Substitutions in a nanobody designed against a phage gp6-like head-tail connector protein

Target, the phage gp6-like head-tail connector protein from Desulfosporosinus: MGLLTPQEAADMLRLPDPADYPQLNILLPFVEDFIKTATGHDWASDLTIDPTAKMLAATLAVRWFDDPAQMGNIPGNDIGVKSLIGQLHAKALGMLVV

Starting nanobody (VHH), numbered sequentially along its chain: EVQLVESGGGLVQAGGSLRLSCVASGIPISKLILAWYRQPPGNERDWVATIIRDNLYYADSVKGRFTVSRDNAKNTLYLQMNSLEPEDTATYYCWDLQRKIWGQGTLVTVSS

Predicted complex (target, then binder):
């Protein structure tokens, strides 16, 4: 029940076999939790995964796999990631309208 | 160094179609993960569409109307835009997800 499966992550990172990259077992849950905290909704728990959430997860996984020292860090000038977060935050706020 | 150049923007009437191109240089596009974003006048850049290997991802606002694709031989990412609406008016940008590099943008104006 994740935004990205280990196989999806390995495919986009061009890794031959996710089983050979145990760091994915730390990275992928971290990415999911980061997105939940940043946007206010647990996107990994949805029945149908929102494509914007999947795109944000893919972006962070690619970057933080390449540079683990930056895990949890979104540079202030990162318009692309900030846009994805903003779109998901707006969606999460819309879910609270009851 | 990676450079991205968008083209194909222009003026089109509502209901029309347009195909945008993003030509990458400096590295084969097969080694890039590129996304389409757009910036409506006076607004922030919004994500539109991405292709990652064989998987296609679309923002809800464009799903069913836009198609992202790439041609590795031409080192080009495409955005086919159909059933255009005035709210699709924006400058469209290509973004390298890993290197955080943007193209210069191509303006699409959809008139009613």
């Amino acid at each position: 029940m994740g935004l990205l499966t280990p196989q999806e992550a390995a495919d986009m990172l061009r890794l031959p076999d996710p089983a050979d990259y145990p760091q994915l077992n730390i990275l992928l849950p971290f990415v999911e939790d980061f997105i939940k905290t940043a946007t206010g909704h647990d996107w990994a728990s949805d029945l149908t995964i929102d494509p914007t959430a999947k795109m944000l997860a893919a972006t962070l996984a690619v970057r933080w796999f390449d540079d683990p020292a930056q895990m949890g860090n979104i540079p202030g000038n990162d318009i692309g990631v900030k846009s994805l977060i903003g779109q998901l935050h707006a969606k999460a706020l819309g879910m609270l309208v009851v | 160094e990676v450079q991205l150049v968008e083209s194909g923007g222009g003026l089109v009437q509502a209901g029309g179609s347009l195909r945008l191109s993003c030509v990458a240089s400096g590295i084969p596009i097969s080694k890039l993960i590129l996304a389409w974003y757009r910036q409506p006048p006076g607004n922030e850049r919004d994500w539109v569409a991405t292709i990652i290997r064989d998987n296609l991802y679309y923002a809800d606002s464009v799903k069913g109307r836009f198609t992202v694709s790439r041609d590795n031989a031409k080192n080009t990412l495409y955005l086919q835009m159909n059933s255009l609406e005035p709210e699709d008016t924006a400058t469209y940008y290509c973004w390298d997800l890993q290197r955080k590099i943007w193209g210069q943008g191509t303006l699409v104006t959809v008139s009613s």

All structures and effects were computed from modelled interfaces, and none was measured in an experiment.

1. L97E, in CDR3 of the starting design, was predicted to be severely deleterious. The binder's Leu97 had packed against Thr59 on a target helix and made a backbone hydrogen bond to the target's Arg63. With glutamate, no reliable complex could be modelled. Burying a carboxylate in place of a hydrocarbon side chain probably cost more than the nearby arginine could repay.

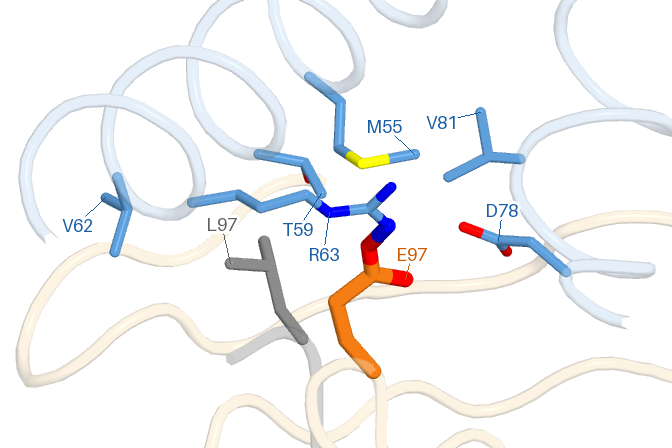
L97E near target Thr59, Val62 and Arg63, with the old side chain gray, the new one orange and target residues blue. Throughout, dashed lines are the polar contacts of just the one model drawn; the text counts only contacts that most of the models share.

2. With I52A, in CDR2, the modelled interface improved. Alanine packed against the target's Met12, as isoleucine had. The binder's Asp60 and Lys100 gained packing on target Pro51 and Asp78, respectively, while a few contacts disappeared, including the salt bridge from Asp60 to target Lys91. These exchanges did not clearly explain the gain, although a smaller side chain may have let the loop settle more easily. This mutant became the parent, the design on which further substitutions were made.

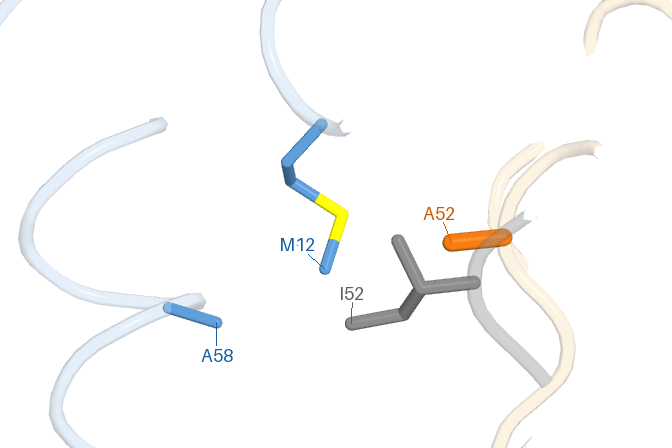
I52A beside target Met12 and Ala58.

3. I33Q, in CDR1, was far inferior to the parent by the score. The binder's Ile33 had rested against the target's Val62, and the glutamine mutant had no dependable binding pose. An amide needs hydrogen-bonding partners, which a valine side chain cannot supply, so this position probably called for a nonpolar residue.

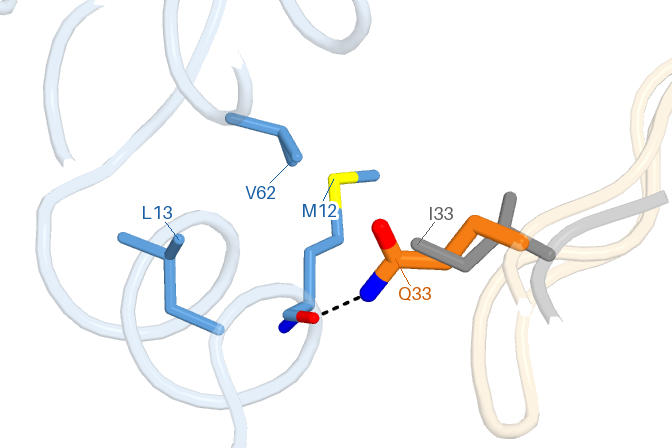
I33Q with target Met12, Leu13 and Val62.

4. R53L, in CDR2, was predicted to be highly damaging. The binder's Arg53 had packed against the target's Arg14, bringing two positive charges together. Leucine removed that pairing and packed on both Asp11 and Arg14 of the target, so the contacts alone did not explain the loss. Possibly a purely nonpolar side chain was a poor match for such a charged surface.

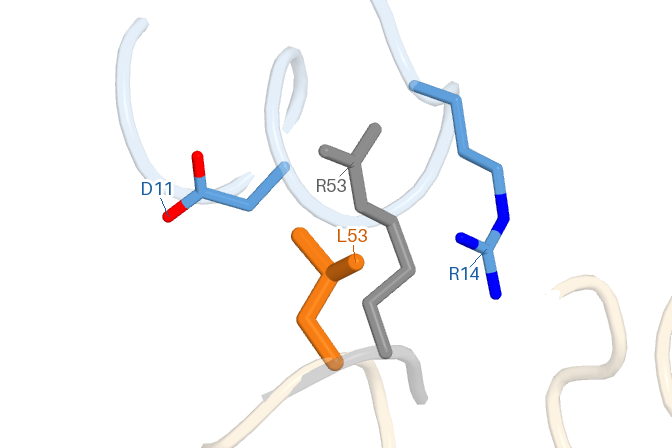
R53L next to target Asp11 and Arg14.

5. Y58S, also in CDR2, was predicted to be neutral. Tyrosine and serine alike only grazed the target's Pro51, which suggested that this side chain contributed little to the interface. The binder's Leu32 gained a backbone hydrogen bond to target Arg14 without noticeable benefit, and the parent was kept.

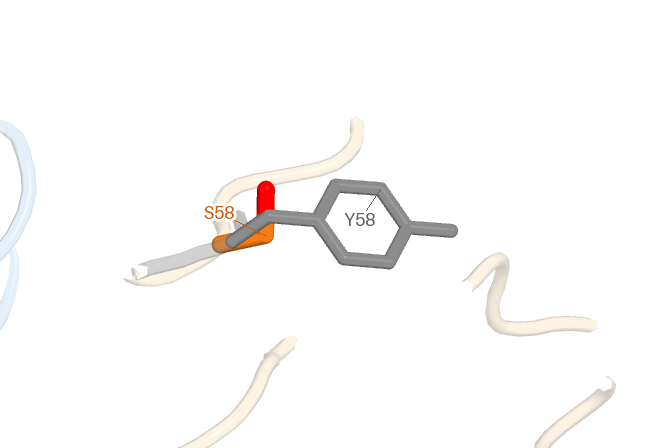
Y58S, with no target residue close enough to be drawn.

6. T50I made the modelled interface deteriorate sharply. The binder's Thr50, in CDR2, had packed against Met55 on a target helix, and with isoleucine the complex could not be modelled with confidence. Isoleucine might seem a natural partner for methionine, but it is larger than threonine and lacks the hydroxyl. Either crowding or the loss of that group could have been responsible.

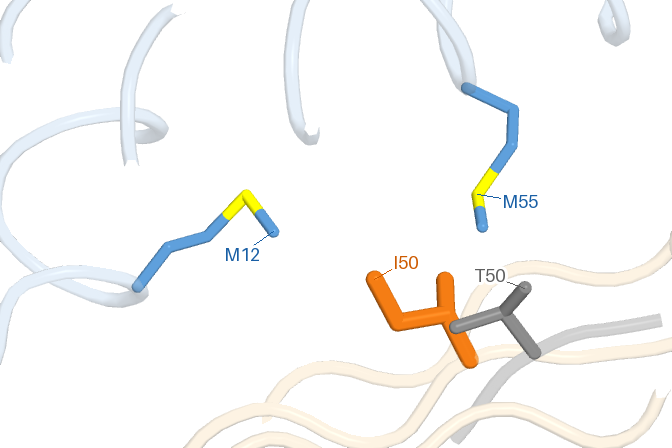
T50I with target Met12 and Met55.

7. L32S+Y57R, spanning CDR1 and CDR2, was predicted to be strongly deleterious. In the parent, Leu32 had no consistent contact with the target, whereas Tyr57 packed against target Met12 and Lys54. The mutant had no credible pose. Arginine may have been repelled by that lysine, or serine may have unsettled CDR1; the two effects could not be separated.

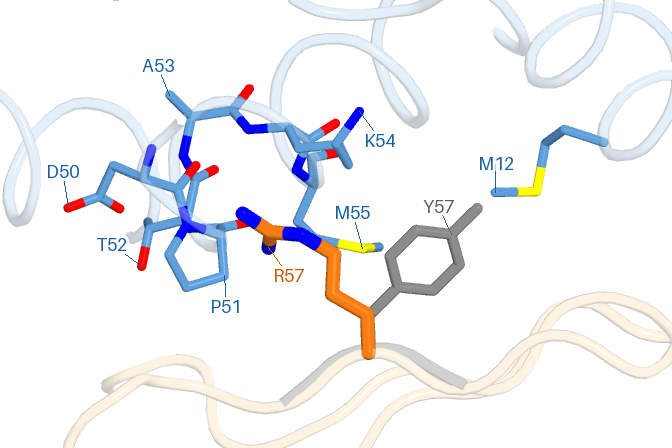
Y57R laid onto the earlier design's pose, near target Met12, Pro51, Lys54 and Met55.

8. By the score, S30I+T50N was greatly inferior to the parent. The binder's Ser30, in CDR1, had made a backbone hydrogen bond to the target's Arg14, and its Thr50 had packed on target Met55. No convincing complex remained. Asparagine, like isoleucine, is somewhat larger than threonine, which would fit a tight space at position 50, but S30I might equally have caused the loss.

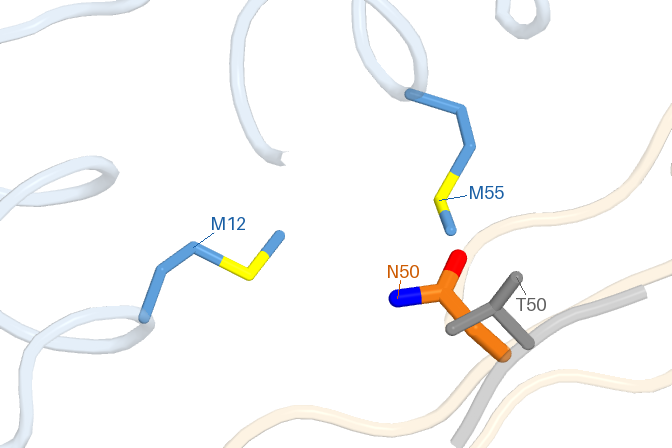
T50N with target Met12 and Met55.

9. D54S+N55F, in CDR2, was predicted to be beneficial. The binder's Asp54 had lacked a stable target contact, and its Asn55 had only brushed target Asp11. Now Ser54 hydrogen-bonded to Asp11, and Phe55 packed against target Leu4, Met12, Lys54, Met55 and Ala58. The binder's Tyr57 also gained a hydrogen bond to target Glu8 and packing on Pro51. The ring appeared to fill a largely hydrophobic patch, while serine replaced a negative charge near Asp11 with a hydrogen-bond donor. Either or both could have produced the gain, and both were carried forward in the new parent.

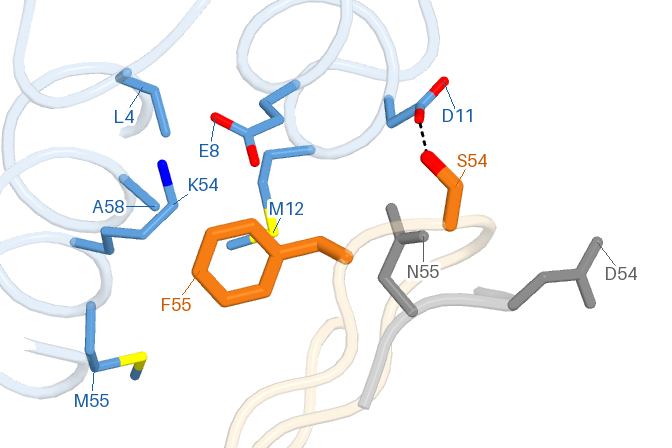
D54S+N55F among target Leu4, Glu8, Asp11, Met12, Lys54, Met55 and Ala58.

10. S54H+Y57E was predicted to be tolerated, without any advantage. The binder's His54 packed against target Asp11 instead of hydrogen-bonding to it. Its Glu57 kept the packing on target Lys54 but lost the tyrosine's contacts with Glu8 and Pro51. Neither hydrogen bond therefore seemed indispensable, although compensation between the two substitutions was possible. The parent was retained.

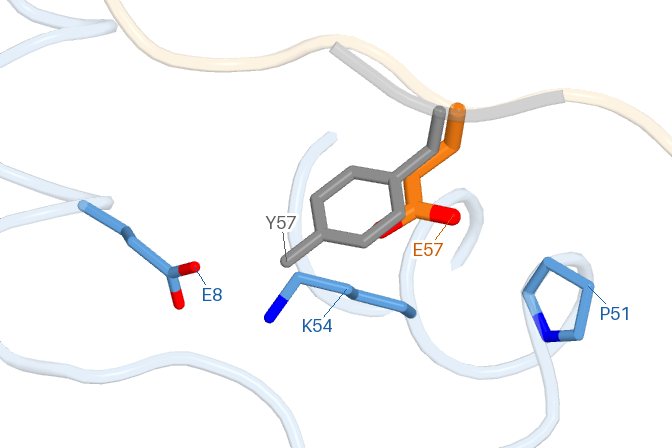
Y57E facing target Glu8, Pro51 and Lys54.

11. With F55K+Y57R, the modelled interface deteriorated greatly. The parent's two aromatic residues had covered the target surface around Met12, Pro51 and Lys54, and the mutant adopted a different pose. There the binder's Lys55 formed salt bridges with target Asp17 and Asp20, while its Arg57 formed one with Asp11 but lay close to the positive Arg14. The new ion pairs apparently could not make up for the lost aromatic packing.

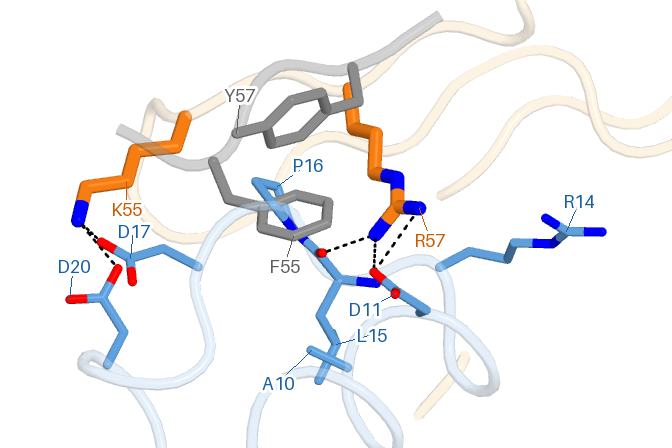
F55K+Y57R, with the old binder laid onto the new pose, near target Asp11, Arg14, Pro16, Asp17 and Asp20.

12. K100R, in CDR3, left the modelled interface essentially unchanged. Like lysine, arginine packed against the target's Arg63 and Asp78, forming a salt bridge with the aspartate while sitting near the like charge of Arg63. The two long, positive side chains appeared interchangeable, and lysine stayed in the parent.

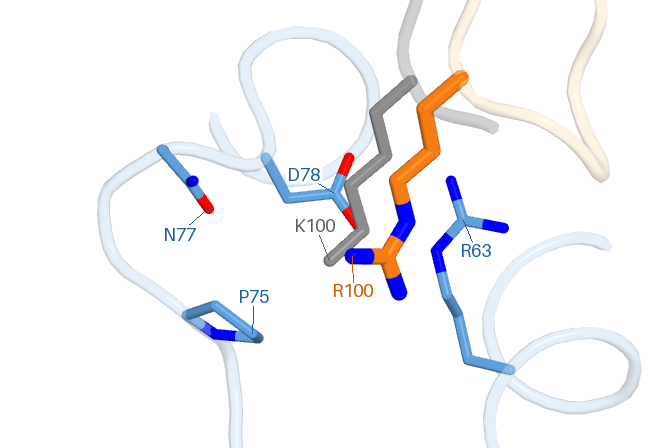
K100R with target Arg63, Pro75, Asn77 and Asp78.

13. Y57S was inferior by the score. The binder's Tyr57 had hydrogen-bonded to target Glu8 and packed on Pro51 and Lys54, whereas serine made only a glancing contact with Pro51. The binder's Phe55 also lost its packing on target Met55. Since glutamate, which still reached target Lys54, had been tolerated alongside S54H, serine was probably just too short.

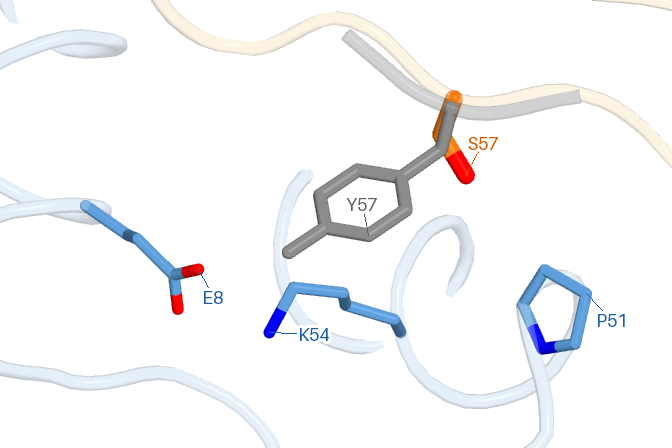
Y57S facing target Glu8, Pro51 and Lys54.

14. R53G was predicted to be very damaging. The binder's Arg53 had lain against target Asp11 and Arg14, and without its side chain no trustworthy pose was found. Glycine may also have loosened CDR2. Together with the leucine mutant, this suggested that the site needed a long side chain with a polar or charged tip, despite the neighbouring target arginine.

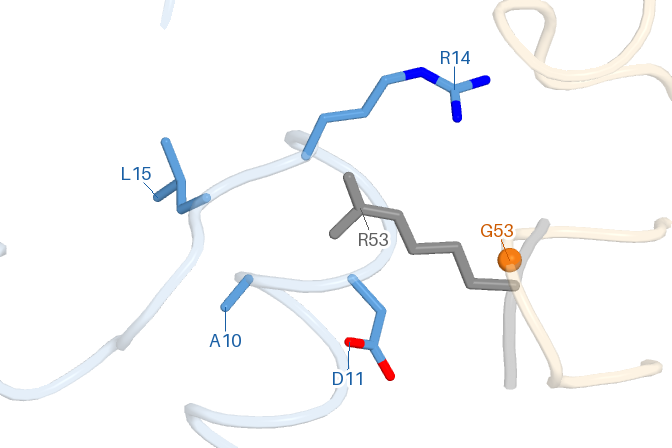
R53G near target Ala10, Asp11, Arg14 and Leu15.

15. The modelled interface deteriorated drastically with L97P. In this parent, Leu97 packed on target Thr59 and Val62 and made its backbone hydrogen bond to Arg63. The proline mutant could not be placed reliably on the target. Proline has a shorter reach and restricts the backbone, so it may have disturbed both the packing and the shape of CDR3.

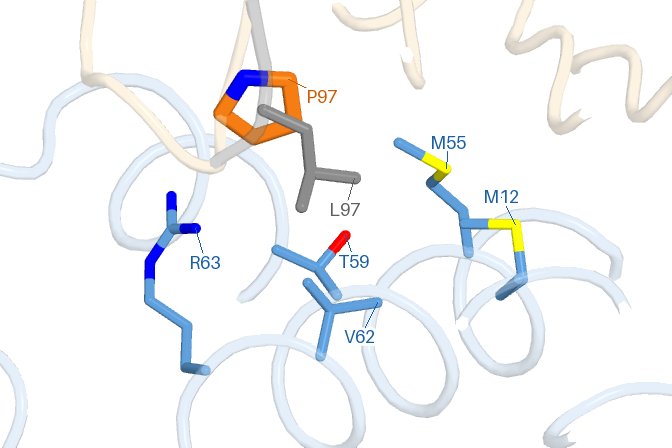
L97P laid onto the earlier design's pose, near target Thr59, Val62 and Arg63.

16. L97R was predicted to be markedly deleterious. The leucine's contacts with target Thr59, Val62 and Arg63 gave way to an uncertain pose. Arginine would have brought extra bulk and a positive charge close to the target's Arg63. Because glutamate had also fared badly, the site probably disfavoured charge of either sign.

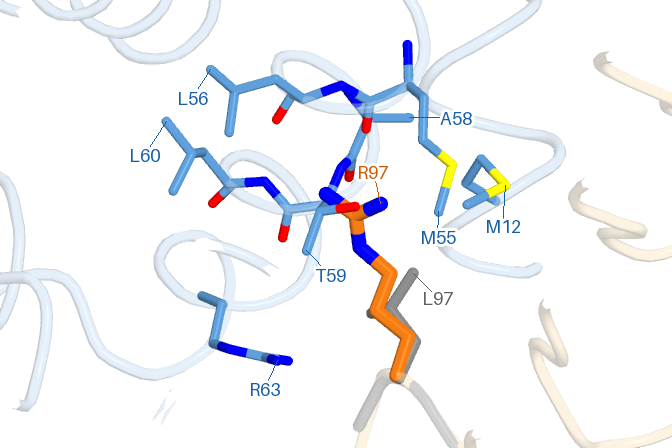
L97R laid onto the earlier design's pose, near target Met55, Thr59 and Arg63.

17. L97I was predicted to be advantageous. Isoleucine kept the packing on target Thr59 and Val62 and the backbone hydrogen bond to Arg63, and it also reached target Met55. Elsewhere, the binder's Ile33 gained packing on target Arg14, its Thr50 on Met12, and its Arg53 formed a salt bridge with Asp11. With size and hydrophobicity conserved, branching closer to the backbone presumably gave a better fit against the helix. This mutant became the parent.

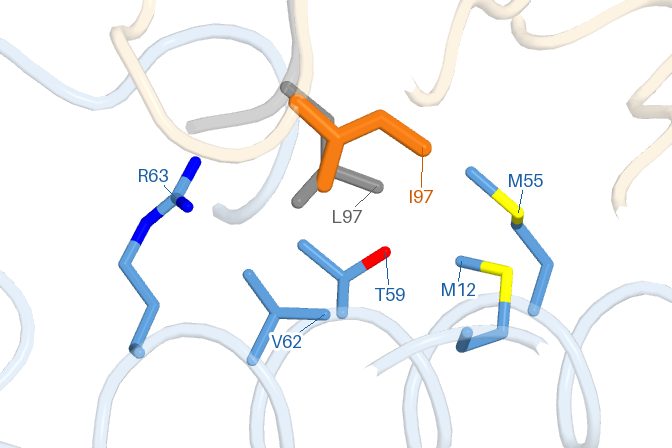
L97I with target Met55, Thr59, Val62 and Arg63.

18. F55R was far inferior by the score. The binder's Phe55 had packed against target Leu4, Glu8, Met12, Lys54, Met55 and Ala58, and arginine left no well-defined complex. Although Glu8 offered an opposite charge, the patch was mostly nonpolar and included a lysine, so it probably could not accommodate a positive group.

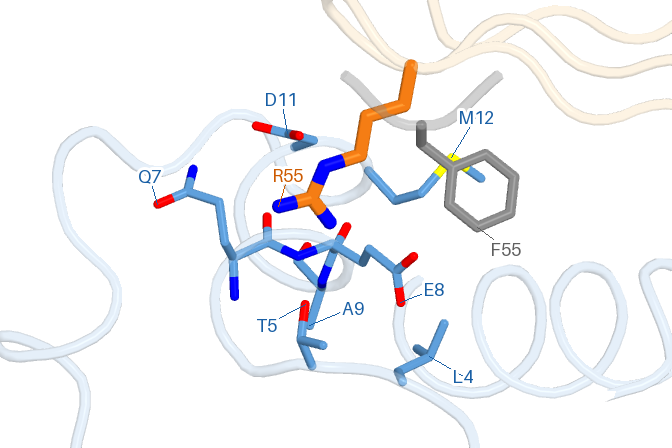
F55R laid onto the earlier design's pose, near target Leu4, Glu8, Asp11 and Met12.

19. With F55L, the modelled interface deteriorated. Leucine still packed on target Glu8 and Met12 but no longer reached Leu4, Lys54, Met55 or Ala58, and several other contacts shifted. The loss was milder than with arginine, suggesting that hydrophobicity helped but that the breadth of the ring was needed to cover the patch. The parent was kept.

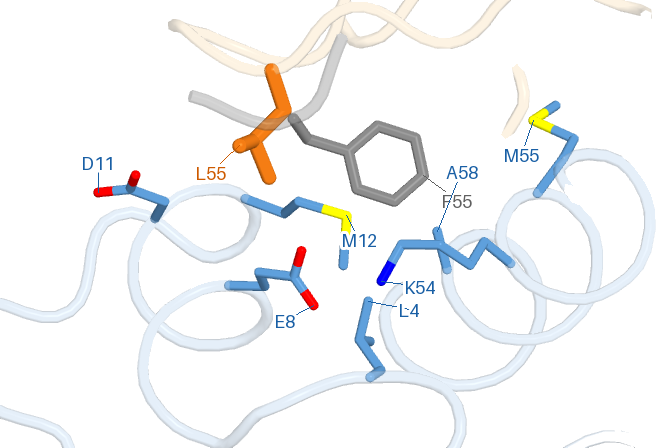
F55L among target Leu4, Glu8, Met12, Lys54, Met55 and Ala58.

The best design overall was mutant 17, which carried I52A+D54S+N55F+L97I. It was far superior to the starting design by the score, and its interface was predicted with confidence.

Final sequence: EVQLVESGGGLVQAGGSLRLSCVASGIPISKLILAWYRQPPGNERDWVATIARSFLYYADSVKGRFTVSRDNAKNTLYLQMNSLEPEDTATYYCWDIQRKIWGQGTLVTVSS

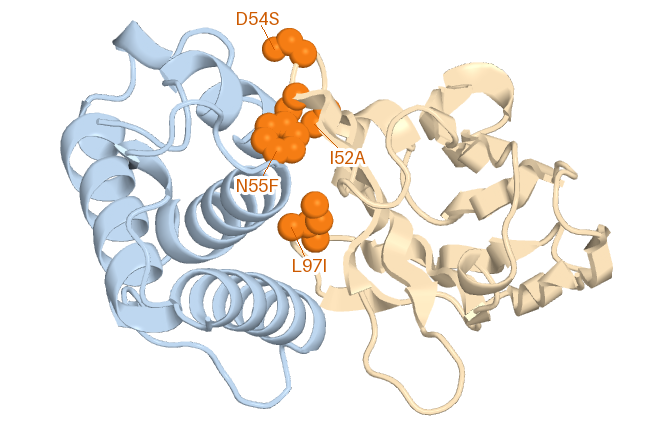
The final complex, with the target pale blue, the binder pale orange and side chains that differ from the start as orange spheres.

The predictions favoured a binder that covered the target's helical surface around Met12 and Met55 with closely fitted, mostly nonpolar side chains. On the binder, this meant an aromatic ring at position 55, isoleucine at 97 against target Met55, Thr59 and Val62, a small residue at 52, and retention of Ile33 and Thr50. The binder's framework residues Tyr37, Trp47 and Trp102 and its CDR3 residue Trp95 added further packing, chiefly around target Met55, Thr59 and Gly80, but were never varied.

At the polar edge, the predictions favoured arginine at binder position 53, beside target Asp11 and Arg14, and a side chain at 57 long enough to reach target Lys54, such as tyrosine. Ser54 of the binder hydrogen-bonded to Asp11, though its separate value was not established. Positions 58 and 100 accepted the substitutions tried. The changes to avoid, by these predictions, were charge or proline at 97, positive charge or a smaller aliphatic residue at 55, glutamine at 33, a larger residue at 50, leucine or glycine at 53, and serine at 57.